# A nanobody against a DUF6966 protein

Our target is a DUF6966 domain-containing protein from Xanthomonadaceae, or possibly one domain of it. The site combines helical residues, including L60, H70, S74, R77, D78 and Y81, with loop residues around G54 and Q63.

Target sequence: MESMRELEEVLRRLVTLLSDPEAKQWRKRVEKYVGQIASGNVSGTSDFLAMYQGGMGSFLDLQGSSVDSHQELSSLRDRAYNLAREVVK

Starting nanobody: QVQLQESGGGLVQAGGSLRLSCAASGNTSGIFFMGWYRQAPGKERELVAGIFSSGSTLYADSVKGRFTISRDNAKNTVYLQMNSLKPEDTAVYYCAVETARRGGGYTYKTYWGQGTQVTVSS

Predicted starting complex, target first:
Amino acid sequence: MESMRELEEVLRRLVTLLSDPEAKQWRKRVEKYVGQIASGNVSGTSDFLAMYQGGMGSFLDLQGSSVDSHQELSSLRDRAYNLAREVVK
Amino acid sequence: QVQLQESGGGLVQAGGSLRLSCAASGNTSGIFFMGWYRQAPGKERELVAGIFSSGSTLYADSVKGRFTISRDNAKNTVYLQMNSLKPEDTAVYYCAVETARRGGGYTYKTYWGQGTQVTVSS
């Protein structure tokens, strides 16, 4: 599926942006989901989307260290969210 | 839904100042980031300043020391004070907010203003 291929690409790029130690738990969860998507398995989508619950210390609380990295982080989080919702429809 | 109303743009001479405002209304409880982007003709939209729910701020190198972002949480309004303006700052400036809420699943969305023109004459 085109949506699955794009989701994998977006998730792999997102992993590279989650390189800081404070992002480790989130990077591990994204890496798990990438592996599932790469094998054509969407069963982990609900767990991935649960990362988007806000609050202190949440996935959404992560900040890029520069405007460029934050702009890319924001764009990738948005795109991954929408694609993940599409692949389970 | 979140509605954004931008104001404060206009024409100003180089070296001058402008203050942009962006008021968020509607269902604002999930906002965790508010920012100002700009887009000059033929260029990609770029983040120039942002403020997180924690109060932490980011600035593009090209505007550090000249632009200041601030927020009034009671009004859900973000401001961009732009000092020492240069012709290179000429662009359409967009307010953006990122929201996340739980409701029948998790809801994540970015809302954009319609943009306000800033023109800096030399």

Numbering runs sequentially along each chain, with no antibody scheme. Nothing here is measured in the lab: every structure and every effect is a computer prediction. We compare each mutant with the parent sequence, the best design up to that point, and replacements are always in the binder.

## Around target D78 and H70

We begin in CDR3 with T110I, and predicted affinity rises sharply. Threonine only grazes target D78, whereas isoleucine packs against it, probably because a longer nonpolar side chain reaches further. Binder Y106 also gains contacts with target Y81 and R85, while losing a hydrogen bond to Q53. This becomes the parent sequence.

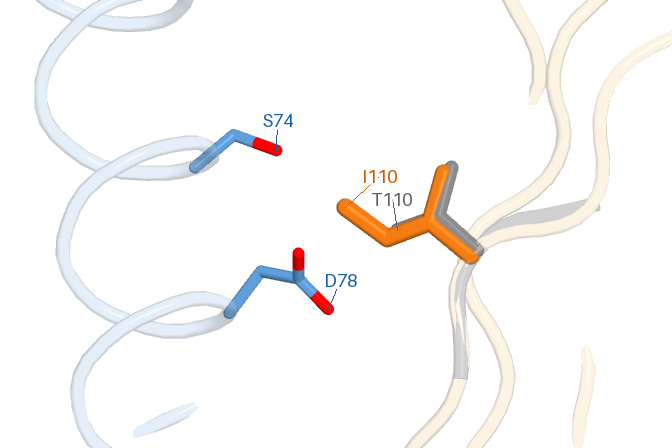
T110I beside target S74 and D78, with the old side chain gray, the new one orange and target residues blue. Dashes in these pictures mark polar contacts in a single prediction; the text counts only contacts that most of the models share.

F33V, in CDR1, is predicted to bind worse. Phenylalanine rests on target H70, but valine, apparently too short, makes no lasting contact. We keep F33.

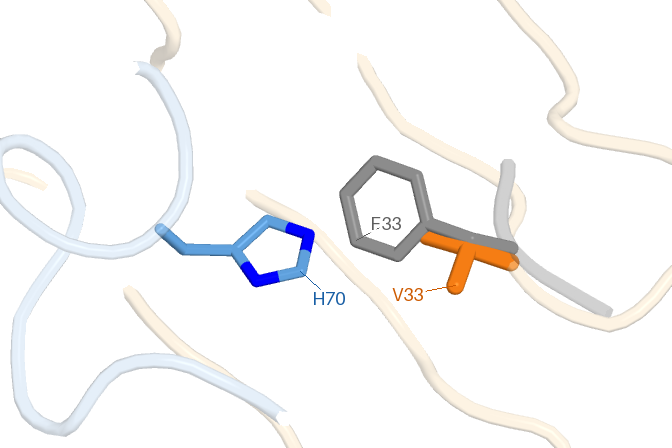
F33V beside target H70.

With L58I in CDR2, predicted affinity hardly moves. Both isomers pack on target H70, and the new one trades target S66 for V67. Either shape seems acceptable, and leucine stays.

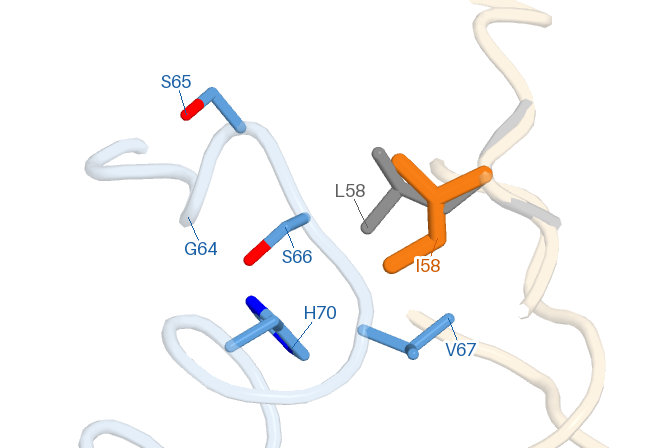
L58I with target S66, V67 and H70.

## CDR3 and its neighbours

G103T is predicted to be harmless, though no improvement. Glycine merely brushes target Q53 and threonine finds no steady partner, so there seems little to lose here. The parent sequence stands.

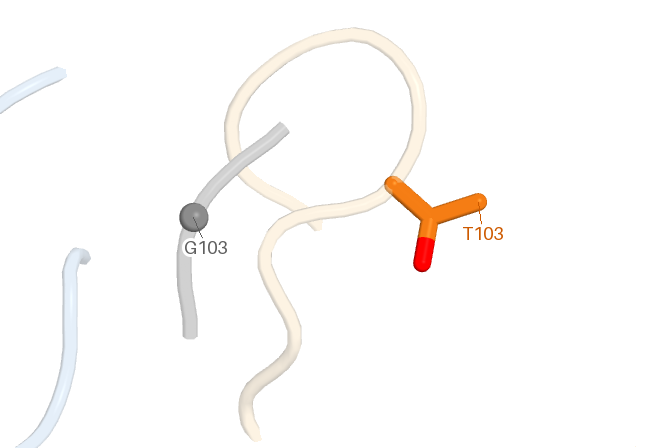
G103T, with the old binder laid onto the new pose and no target residue close enough to draw.

Now take T107V+I110T: predicted affinity falls steeply. The mutant cannot be placed reliably on the target, so we have no new contacts to read. Undoing the isoleucine that packs on target D78 is a plausible cause, but valine's share is unknown. Neither replacement is kept.

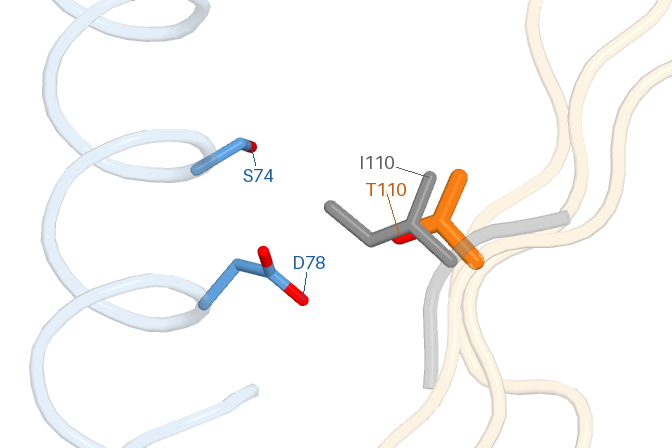
I110T beside target S74 and D78.

For T107Y, predicted affinity is higher. Threonine skims target Y81, and tyrosine touches target Y52, L60 and Y81 only lightly. The benefit may be indirect, since binder Y106 now packs on target Y52 and binder I110 on target S74, although Y106 loses two backbone hydrogen bonds. We carry Y107 forward.

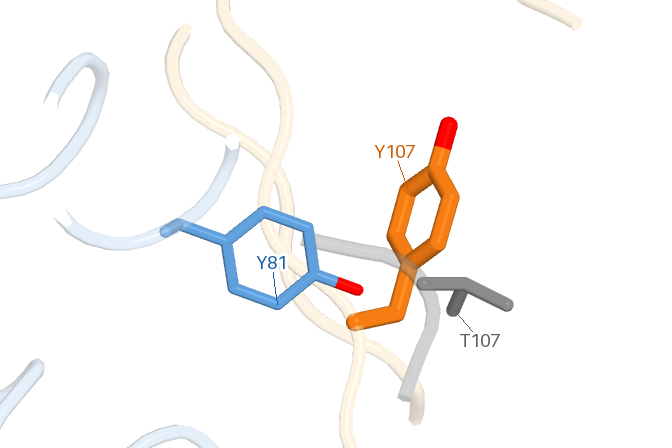
T107Y beside target Y81.

## The aromatic contacts

F32Y, in CDR1, is predicted to bind much worse. Either ring packs on target L60. Elsewhere, binder Y106 leaves target Y81, and binder R101 gains a backbone hydrogen bond with target G54. These contacts do not explain so large a drop. The parent sequence is unchanged.

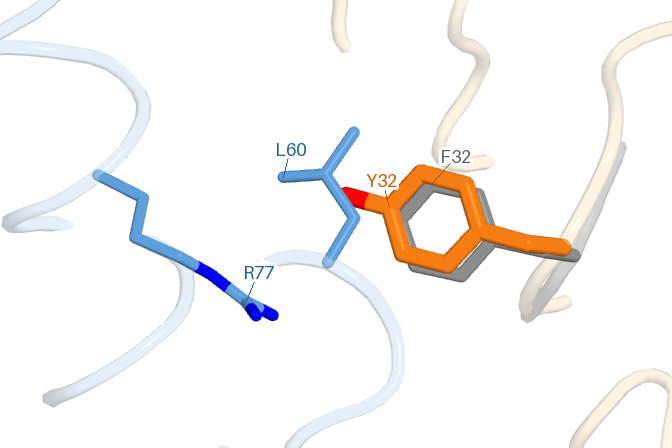
F32Y with target L60 and R77.

The same replacement in CDR2, F52Y, leaves predicted affinity about level. The ring still packs on target Q63 and H70, and tyrosine adds hydrogen bonds to H70 and the backbone of target G64. Such bonds may only repay the cost of taking a hydroxyl out of water. We stay with phenylalanine.

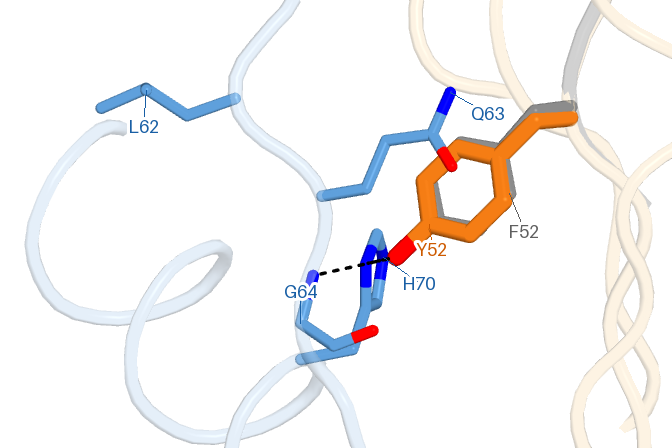
F52Y with target Q63, G64 and H70.

Removing a hydroxyl with Y106F is predicted to be harmful. Phenylalanine keeps the packing on target L49, Y52 and Q53 but loses Y81 and R85. Tyrosine's extra reach and polar tip probably help it span this patch, so it remains.

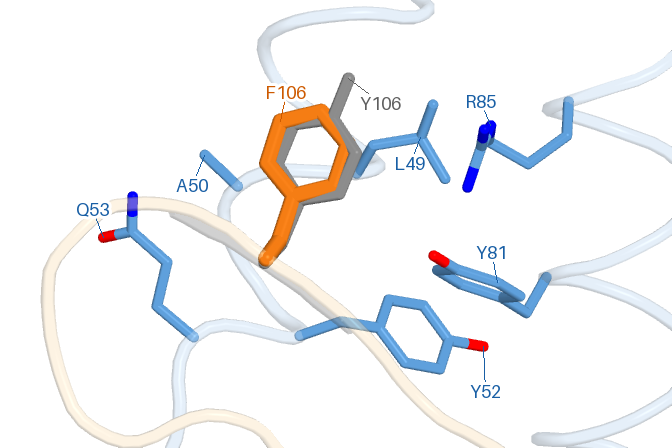
Y106F among target L49, Y52, Q53, Y81 and R85.

With Y108R, predicted affinity is far lower. The tyrosine packs on target Y52, L60, R77, D78 and Y81, and hydrogen-bonds to the backbone of S74. Arginine forms a salt bridge with D78 and packs on S74, but gives up the rest. The pose shifts, and framework contacts with target Q71 disappear. A charge pair seems a poor substitute for this broad ring, and we keep Y108.

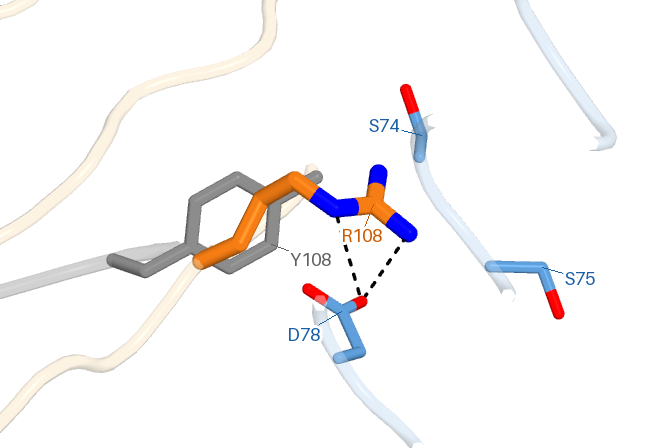
Y108R near target S74 and D78, with the old binder laid onto the new pose.

## Target R77, H70 and Q63

When E98R reverses a charge in CDR3, predicted affinity falls. Glutamate forms a salt bridge with target R77 and hydrogen bonds with target H70 and S74. Arginine pairs with target D78 instead, while binder F33 and L47 lose their packing on H70. The acid appears better matched to this spot, and it stays.

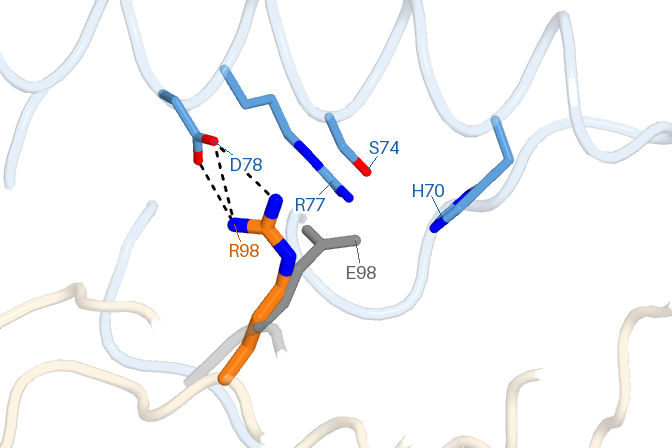
E98R with target H70, S74, R77 and D78.

F52N is predicted to bind worse. Asparagine hydrogen-bonds to target Q63 but loses the ring's packing on Q63 and H70. Since tyrosine is tolerated here, the aromatic surface is probably what counts. F52 is retained.

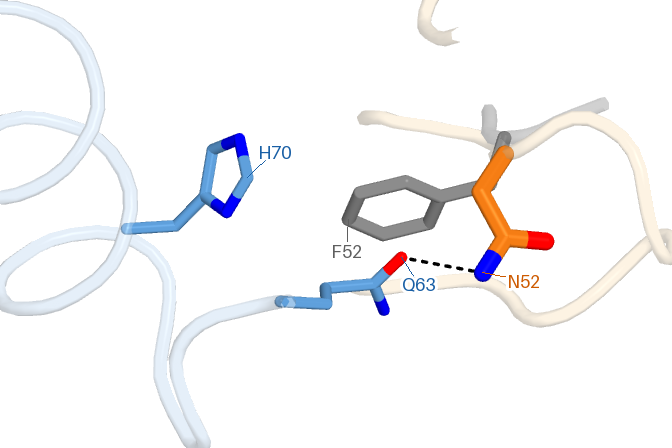
F52N beside target Q63 and H70.

## Target Y81 and the loop around G54

Y107P lowers predicted affinity. Proline only skims target Y81, and neighbouring binder Y106 loses its packing on target Y52 and Q53. Its rigid backbone may distort CDR3, so we leave tyrosine in place.

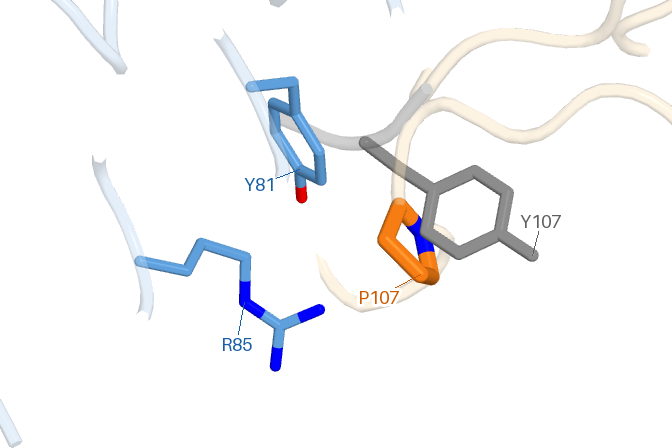
Y107P near target Y81 and R85.

The pair R101Y+Y107L is predicted to be harmful. Position 101 loses its faint contact with target G54, and leucine at 107 grazes only target Y81. Binder Y106, Y108 and I110 each lose some packing, which suggests a loosened loop. We cannot divide the blame, and we keep neither.

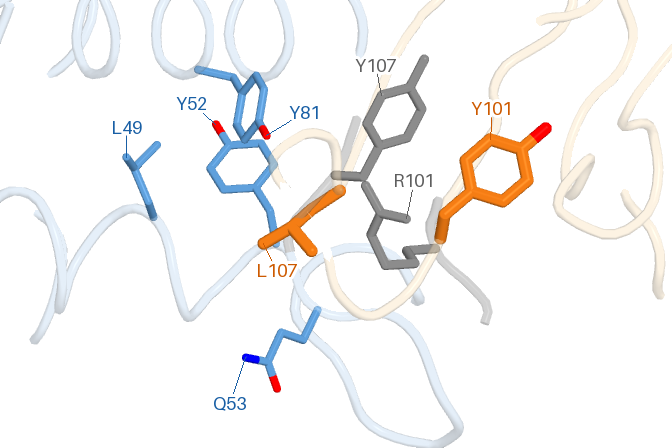
R101Y+Y107L with target L49, Y52, Q53 and Y81.

With A100G, predicted affinity rises. Both residues only brush target L60, but binder R101 gains a backbone hydrogen bond with target G54. Glycine's flexibility may let the loop settle more comfortably. That bond also appears in F32Y and Y106F, however, so it cannot be the whole explanation. This is our new parent sequence.

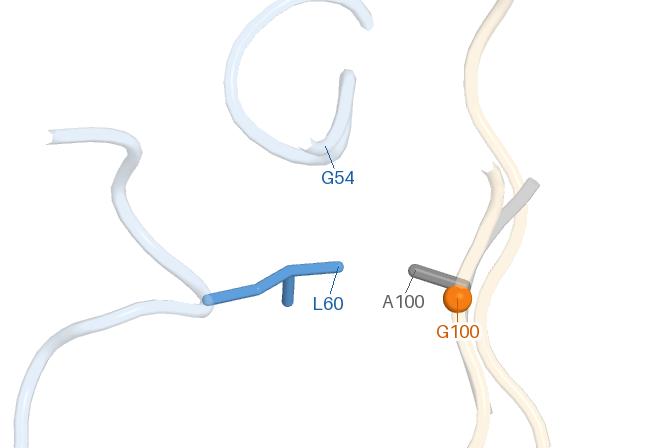
A100G near target G54 and L60.

F32Y+Y59L is predicted to bind better. Binder Y32 keeps the packing on target L60, adds D61 and hydrogen-bonds to the backbone of target G55. Position 59 just grazes target V67, before and after. CDR3's contacts also rearrange: binder G103 bonds with target Q53 and binder Y108 with target R77, while the R101 bond to target G54 and the Y108 bond to target S74 go.

Recall that F32Y alone is strongly harmful in the earlier prediction. Here it has both G100 and L59 for company, and we cannot tell which matters, or which replacement supplies the gain. We keep both.

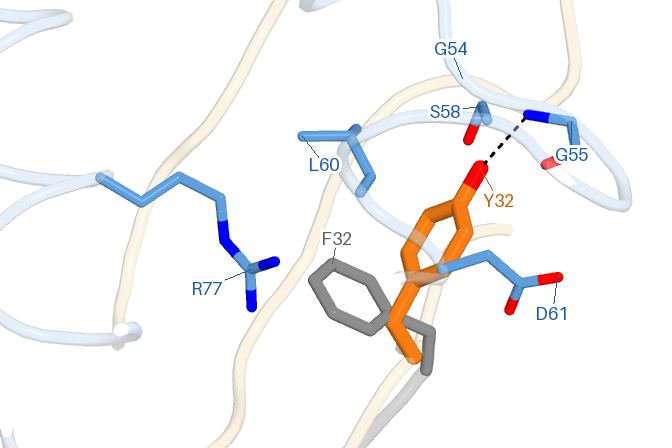
F32Y with target G55, L60 and D61.

## The whole interface

The best design carries F32Y+Y59L+A100G+T107Y+T110I. Its predicted affinity is far higher than at the start, and its interface is modelled with confidence.

Final nanobody: QVQLQESGGGLVQAGGSLRLSCAASGNTSGIYFMGWYRQAPGKERELVAGIFSSGSTLLADSVKGRFTISRDNAKNTVYLQMNSLKPEDTAVYYCAVETGRRGGGYYYKIYWGQGTQVTVSS

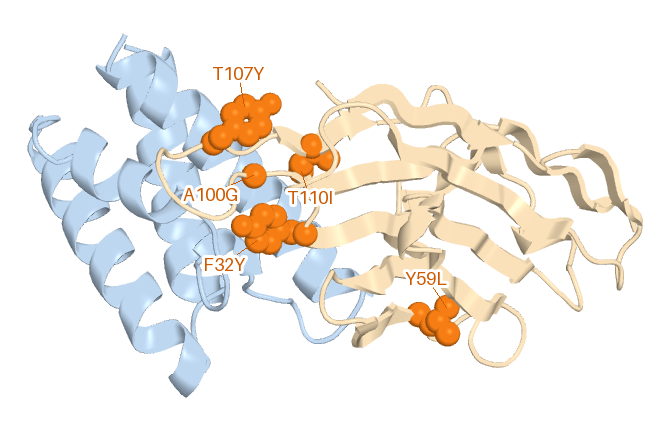
The final complex, with the target pale blue, the binder pale orange and side chains that differ from the start as orange spheres.

So what does this target want? The predictions favor tyrosines at binder 106 and 108, spread over the patch around target Y52 and Y81, with another tyrosine between them. They favor isoleucine at 110 against target D78, glutamate at 98 facing target R77, and aromatic rings at binder 33 and 52 around target H70. Binder 58 accepts leucine or isoleucine, while the untested framework residues Y37, R45 and L47 meet target Q71.

Glycine is favored at 100, and tyrosine at 32 only alongside G100 and L59. The predictions argue against shrinking the rings at 33 and 52, removing the hydroxyl at 106, placing proline at 107, or putting arginine at 98 or 108, even though it forms a salt bridge with target D78.